User: Which surface of bacterial nucleoside 2-deoxyribosyltransferase does this 69-residue minibinder cover?

Target: MTSDSTATRPTALREVFVGGPFLQLVDPKTGLMSESDRLKFHRLIEHFEQRGATVYNAHRREAWGAEFLTAAEATKRDYLEISRSDLFIAFPGVPASAGTHVEIGWASALRKPMVLMLEKEQKHTFLVTGLENQANVEFIWFADPTEIYAHLDTAVDRVLARSGERTTIG

Starting binder: HKMTPEQRKRRIIFLQELIKLNSDLLHLNDDLYEAIGKGSPQAEIRAIEAAIAKVQAQIAETERQLAEN

Predicted structure:
């Protein structure tokens, strides 16, 4: 029986990839991300973990800068973790994070539901903002990172709902 | 061969400068694509090209400094 569509098609959020700039956020004096940047990512990770998801995140994986992986290991892990995730969520970054932009390219090509957090009144490349018409993406524009949480659940719900529609053979 | 703390600090600073410069270059390339596509005045296109060349020179210098450290 499939007549009750609201109850029969929940999109489960089991695995989430949380991305964003890394090396550019490292304090050269300590070799670690600042407390405020660590808190920014911690809070996002906790948001999804408190909701039962497994979260993949390079910043936490690599001890906030204390234990960087080799380029080969990081590439392998990031590609695998993005490939298995139900949601890709990231800050493309200001300045633009080249690594995160590559990951956005992987996620969009793999048809992953995506939420991208973009700094208001800052430049973002047209290959990121132009994904609005090409990929399953929602943008959250912010001036202060705490503003993200007013929109986060809605943005995630939207991309997951569209992902359920996209599972039909086109 | 291990880097000293001072060598690591200097390397991070140069890498962060490269990240900023590459971001600037990315956005200048976007500006150039837009200007060409909409038929902007030649003076505007030349100004964007000059800005690109300046950033490329800064990238090359920072890469030399990184290679020496």
């Amino acid at each position: 029986m499939t007549s009750d569509s609201t109850a029969t098609r929940p999109t489960a959020l089991r695995e989430v990839f949380v991305g964003g700039p890394f090396l550019q956020l490292v304090d050269p004096k300590t070799g670690l991300m600042s407390e405020s940047d660590r808190l920014k990512f911690h809070r996002l990770i906790e948001h999804f973990e408190q909701r039962g998801a497994t979260v993949y995140n390079a910043h936490r994986r690599e001890a906030w800068g204390a234990e960087f992986l080799t380029a080969a290991e990081a590439t392998k892990r990031d590609y695998l973790e993005i490939s298995r995730s139900d949601l890709f969520i990231a800050f493309p970054g200001v300045p633009a994070s080249a690594g995160t932009h590559v990951e956005i390219g992987w996620a969009s090509a793999l048809r992953k539901p995506m939420v991208l957090m973009l700094e208001k009144e800052q430049k973002h490349t047209f290959l990121v903002t132009g994904l609005e018409n090409q990929a399953n993406v929602e943008f959250i524009w912010f001036a202060d990172p705490t503003e993200i949480y007013a929109h986060l659940d809605t943005a995630v719900d939207r991309v997951l709902a569209r992902s359920g529609e996209r599972t039909t053979i086109g | 061969h291990k880097m000293t703390p001072e060598q690591r600090k200097r390397r991070i600073i140069f890498l962060q400068e490269l990240i900023k410069l590459n971001s600037d270059l990315l956005h200048l390339n976007d500006d150039l694509y837009e200007a060409i596509g909409k038929g902007s005045p030649q003076a505007e296109i030349r100004a964007i090209e000059a800005a690109i060349a300046k950033v490329q020179a800064q990238i090359a210098e920072t890469e030399r400094q990184l290679a020496e450290n």

Model: The binder's first helix lies across three target patches: L23 to P28, P95 and A96, and K123 to F126. All structures and binding outcomes here are computed, not measured.

User: The starting binder is the current lead. Will mutating its L to F at position 26, D to G at 30 and D to L at 31 strengthen binding?

Model: No, predicted binding is far weaker. In the lead, binder L26 touches target T125, D30 hydrogen-bonds to target T125 and the F126 backbone, and D31 forms a salt bridge with target K123. The variant has no reliable pose, and no single mutation can be blamed.

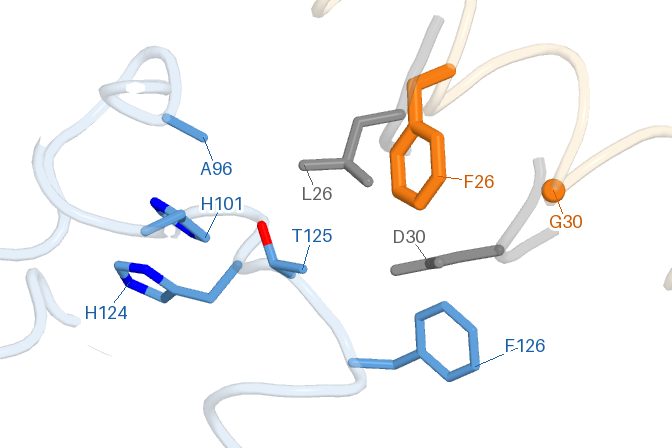
D to G at position 30 and L to F at 26 near target T125 and F126, with old side chains gray, new ones orange and target residues blue. Dashes in these pictures mark polar contacts in a single prediction; only those that persist from model to model count as bonds in the text.

User: Would you keep a variant with I to L at position 12, D to N at 30 and D to T at 31?

Model: Drop it; modelled binding suffers badly. Binder I12 rests against target V26 and P28, but the new contacts are uncertain. Leucine is a mild substitution, so neutralizing both aspartates may matter more.

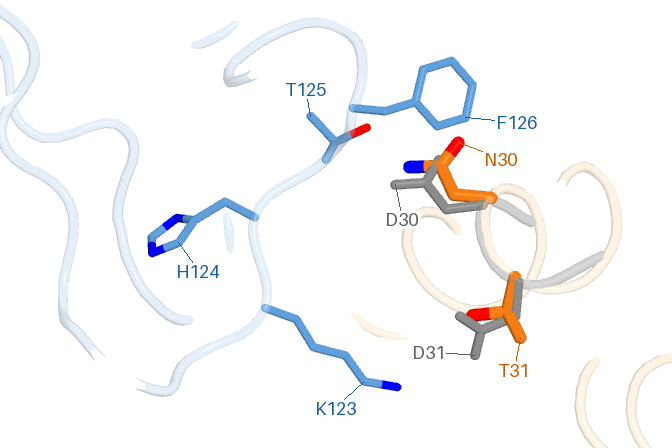
D to N at position 30 and D to T at 31, overlaid on the lead's pose beside target K123 to F126.

User: True or false: H to L at position 27 favors binding.

Model: False; predicted binding is about the same, so the lead stands. Leucine retains histidine's contacts with target K123 and H124 and adds T125, while binder D30 loses its hydrogen bond to T125. Gain and loss may cancel.

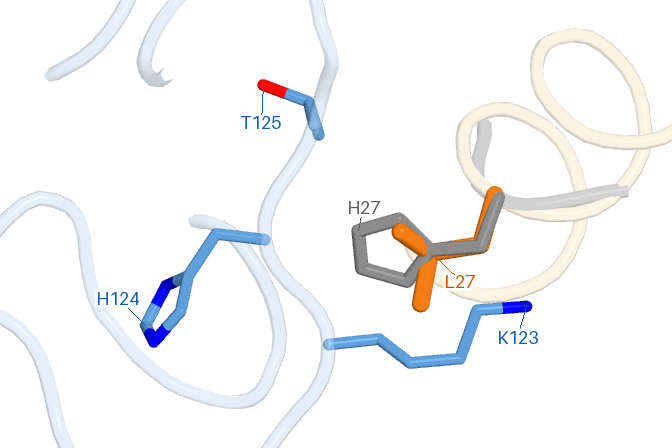
H to L at position 27 beside target K123, H124 and T125.

User: Should D to I at position 30 be avoided?

Model: Yes, computed binding drops sharply, with no dependable pose. Isoleucine's branched, nonpolar side chain cannot hydrogen-bond to the target's F126 backbone, suggesting that aspartate supplies a polar anchor.

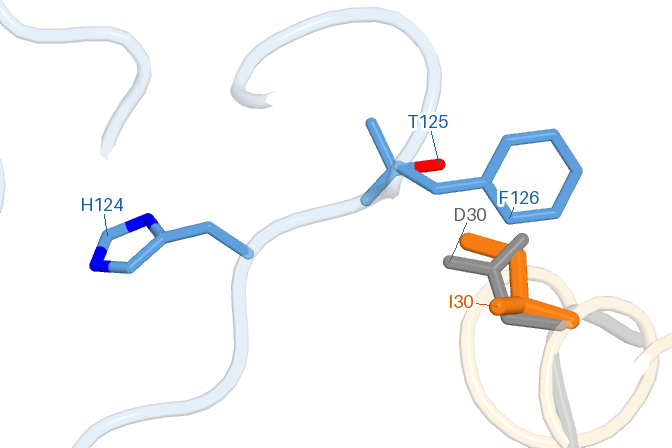
D to I at position 30, overlaid on the lead's pose near target H124, T125 and F126.

User: Will K to E at position 9, H to L at 27 and E to M at 34 let the binder engage more strongly?

Model: Yes, more strongly in the prediction, and this becomes the current lead. E9 still touches target P28 and gains a salt bridge to K29, which lysine would tend to repel. M34 meets target F126, where glutamate had no steady contact. L27 again reaches target T125, as binder D30 loses contact with it. Since L27 alone is neutral, E9, M34 or both probably help.

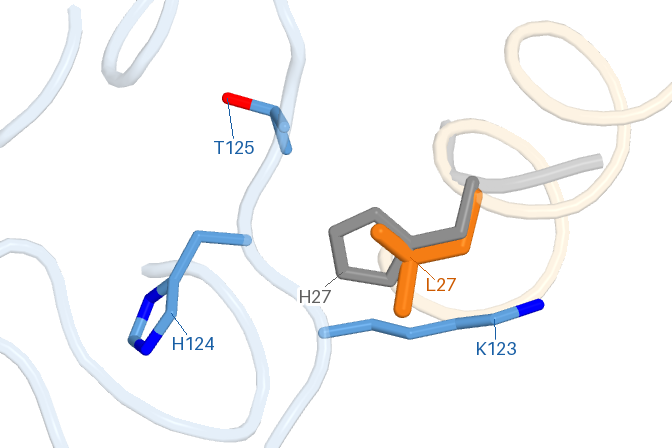
H to L at position 27 with target K123, H124 and T125.

User: Would you keep or drop L to Q at position 15?

Model: Keep it; predicted binding improves, making this the current lead. Both side chains lie against target L23, so the contacts don't explain the gain.

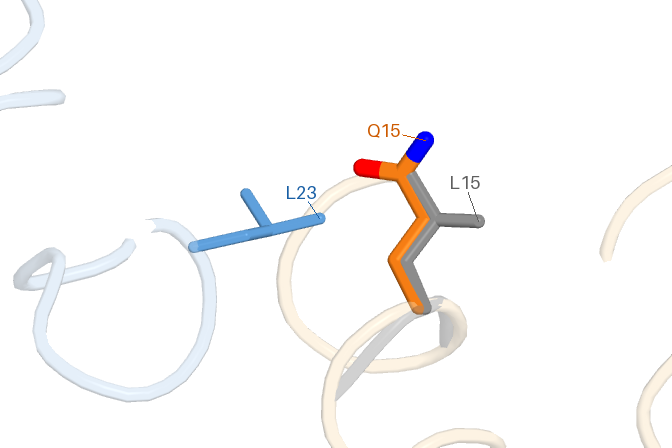
L to Q at position 15 beside target L23.

User: True or false: E to D at position 9, L to T at 27 and M to F at 34 favor binding.

Model: False; they strongly disfavor modelled binding, leaving the placement uncertain. Shorter aspartate might miss target K29, threonine offers less nonpolar surface, and rigid phenylalanine might fit target F126 less well than flexible methionine.

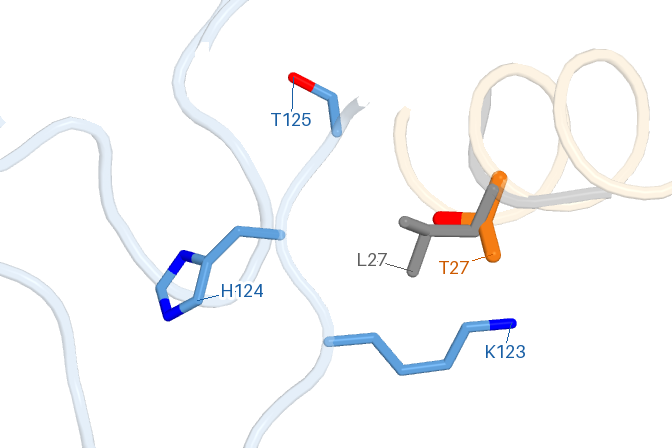
L to T at position 27, overlaid on the lead's pose by target K123, H124 and T125.

User: Should I avoid combining E to V at position 9, S to L at 23 and L to Y at 26?

Model: Yes, expected binding falls steeply, and no clear pose emerges. Valine cannot pair with target K29. Binder S23 sits against target P95 and A96, hydrogen-bonding to the latter's backbone; leucine cannot do that and, like tyrosine, may crowd the interface.

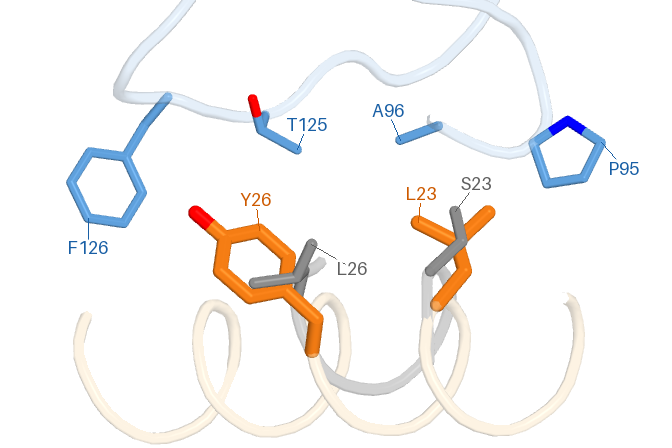
S to L at position 23 and L to Y at 26 near target P95, A96 and T125.

User: Will Y to W at position 33 strengthen binding?

Model: No, it is predicted to bind about as strongly, so Y33 stays. Either ring leans on target F126, and the larger one apparently adds little.

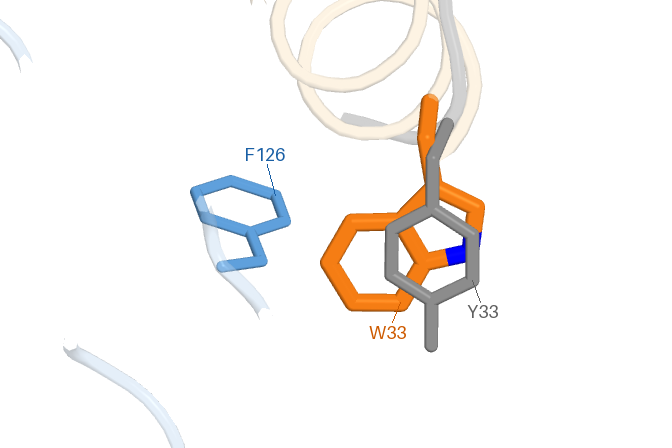
Y to W at position 33 beside target F126.

User: Would you keep I to S at position 19, K to R at 20 and E to Y at 44?

Model: Drop them; computed binding suffers. S19 trades isoleucine's packing against target L23 and Q24 for a hydrogen bond to Q24. Position 20 only grazes target P95 either way, and 44, on the second helix, makes no lasting contact. Lost nonpolar packing is the likeliest cause.

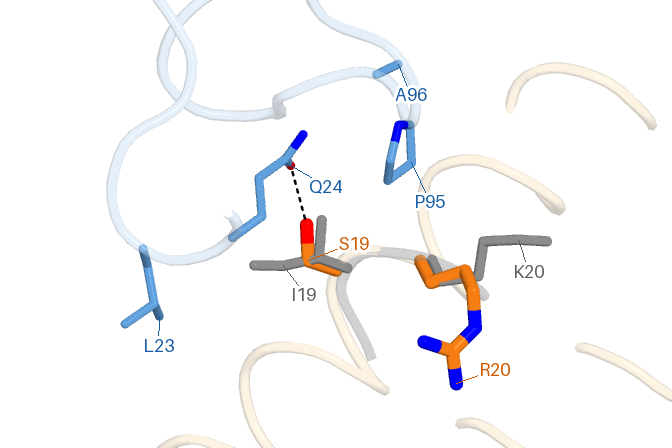
I to S at position 19 and K to R at 20 near target L23, Q24 and P95.

User: True or false: I to H at position 13, Q to E at 16 and S to A at 23 favor binding.

Model: False; predicted binding is much poorer, without a trustworthy pose. In the lead, I13 touches target P28, and Q16 hydrogen-bonds to the target backbone at L23 and V26. Glutamate lacks glutamine's hydrogen-bond donor and alanine lacks serine's hydroxyl, so two backbone anchors may go together.

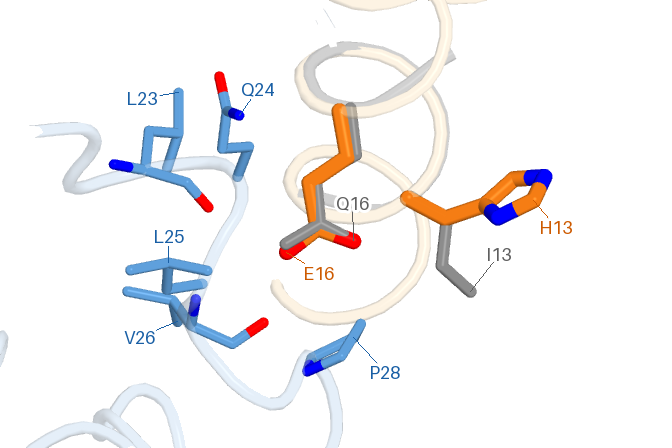
Q to E at position 16 and I to H at 13, overlaid on the lead's pose near target L23, V26 and P28.

User: Should R to S at position 11 be avoided?

Model: Not necessarily; it is neutral in the model, and the lead is unchanged. Neither side chain touches the target consistently.

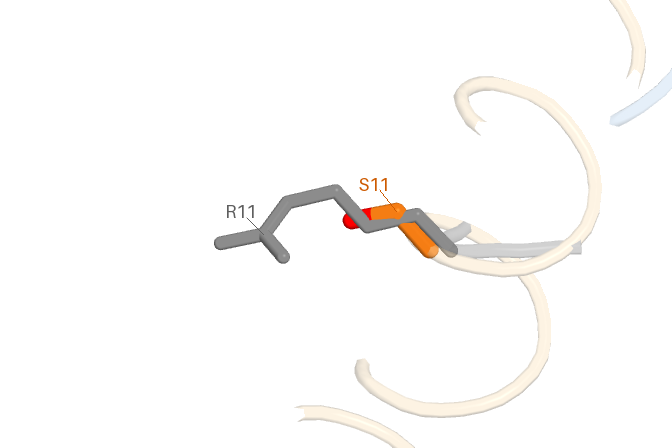
R to S at position 11, with no target residue near enough to draw.

User: Will I to F at position 19, D to Y at 30 and Y to F at 33 tighten binding?

Model: No, it is expected to be far weaker, and the pose is unresolved. F19 may be too bulky beside target L23 and Q24. F33 retains a ring for target F126, but Y30 removes the carboxylate that holds that residue's backbone.

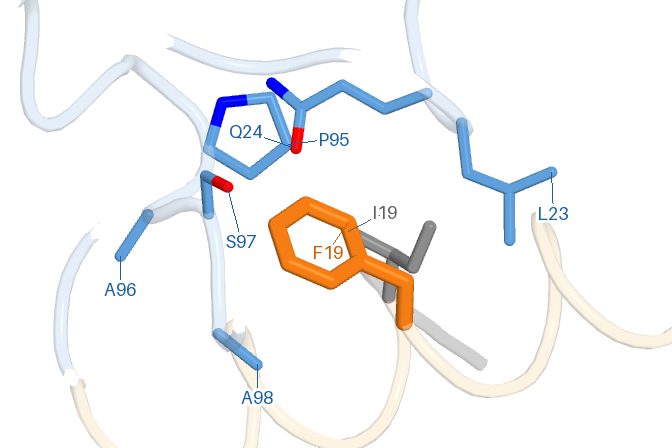
I to F at position 19 near target L23, Q24 and P95.

User: Keep or drop S to G at position 23, L to K at 26 and D to S at 30?

Model: Drop them; modelled binding suffers greatly, with no settled placement. Glycine cannot reproduce serine's bond to target A96, lysine replaces a nonpolar contact on target T125 with charge, and S30 may be too short to reach the target's F126 backbone.

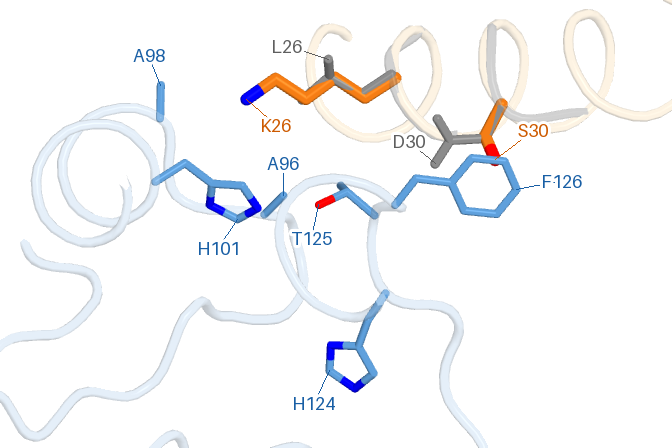
D to S at position 30 and L to K at 26, overlaid on the lead's pose near target A96, T125 and F126.

User: True or false: I to Q at position 12, D to E at 30 and D to V at 31 favor binding.

Model: False; they heavily disfavor predicted binding, and the new contacts are unclear. Polar Q12 may suit target V26 and P28 poorly, E30 keeps the charge but may overreach, and V31 cannot form a salt bridge with target K123.

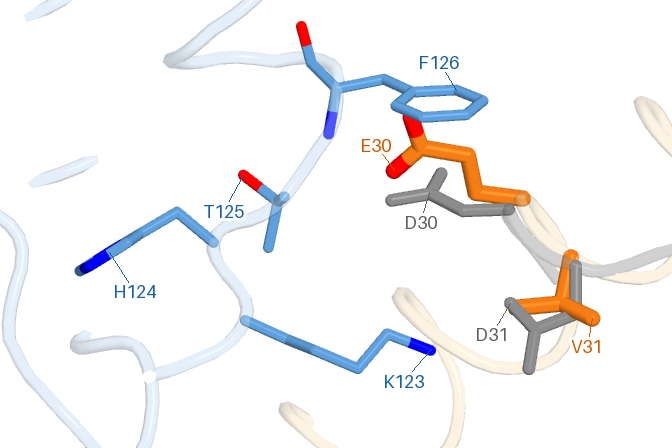
D to E at position 30 and D to V at 31, overlaid on the lead's pose beside target K123 to F126.

User: Should I avoid L to P at position 26, D to F at 31 and M to L at 34?

Model: Yes, computed binding plunges, leaving no credible pose. Proline probably disrupts the helix where it meets target T125, and F31 has no charge for target K123. Leucine's effect on the contact with target F126 cannot be separated out.

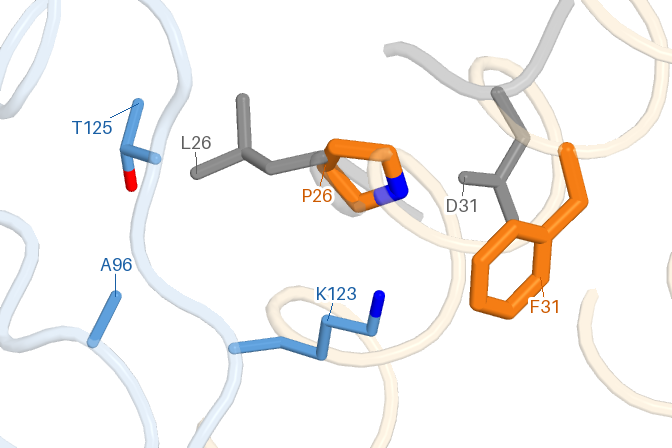
D to F at position 31 and L to P at 26 near target A96, K123 and T125.

User: Will R to S at position 11, N to R at 22 and I to R at 36 let the binder engage more strongly?

Model: Yes, predicted binding strengthens, and this becomes the current lead. None of these positions contacts the target steadily, before or after, yet binder D30 regains its packing and hydrogen bond with target T125. The effect seems indirect. S11 alone is neutral, which points toward the arginines without isolating either.

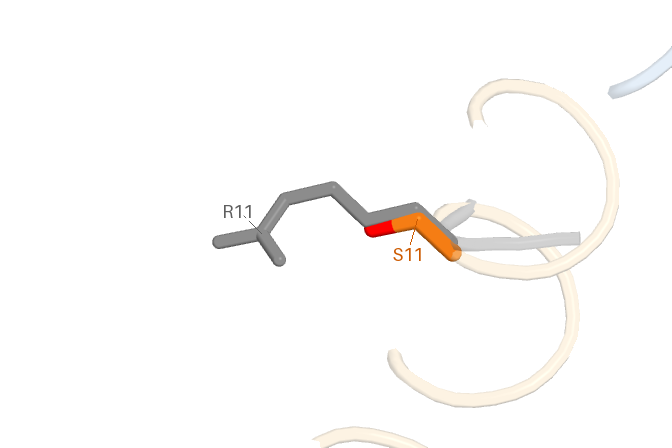
R to S at position 11, with no target residue within drawing range.

User: Would you keep E to W at position 9, Q to I at 16 and L to H at 27?

Model: Drop them; modelled binding suffers severely, and the pose is doubtful. W9 cannot form the salt bridge to target K29, nor I16 the side-chain bonds to the target's L23 and V26 backbone. Histidine at 27 is tolerated in the starting binder, so it is less suspect.

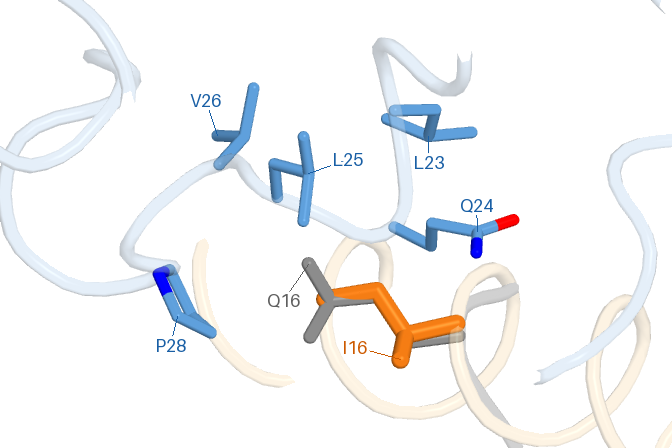
Q to I at position 16, overlaid on the lead's pose near target L23, Q24 and V26.

User: Which design is best overall?

Model: The current lead, predicted to bind far better than the start. It carries K to E at position 9, R to S at 11, L to Q at 15, N to R at 22, H to L at 27, E to M at 34 and I to R at 36.

Final binder: HKMTPEQRERSIIFQQELIKLRSDLLLLNDDLYMARGKGSPQAEIRAIEAAIAKVQAQIAETERQLAEN

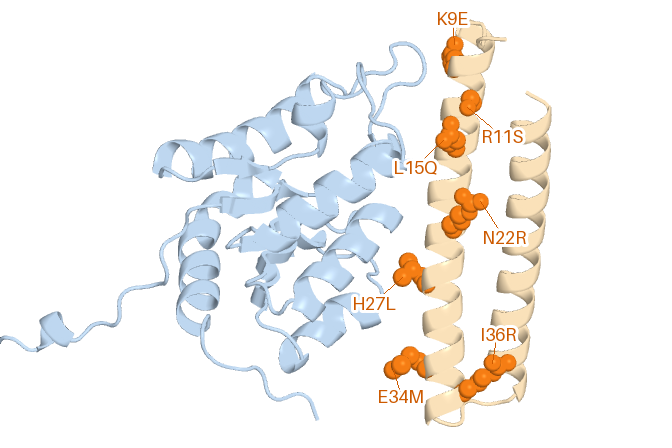
The final complex, with the target pale blue, the binder pale orange and mutated side chains as orange spheres.

User: What does this target want from a binder?

Model: The predictions favor a helix with three polar anchors on the target backbone: Q16 to target L23 and V26, small S23 to A96, and D30 to F126. Only D30 is tested alone, and every variant replacing it fares far worse.

Around these, they favor nonpolar packing from binder I12, I13, I19, L26 and L27, although histidine also serves at 27. Target F126 takes an aromatic ring at binder position 33 alongside M34, while glutamine is preferred to leucine at 15. Acidic E9 and D31 complement target K29 and K123.

Judging mostly from combined mutations, the predictions argue against removing those anchors or charges, adding bulk at positions 19, 23 or 26, shrinking I19, or putting proline in the binding helix.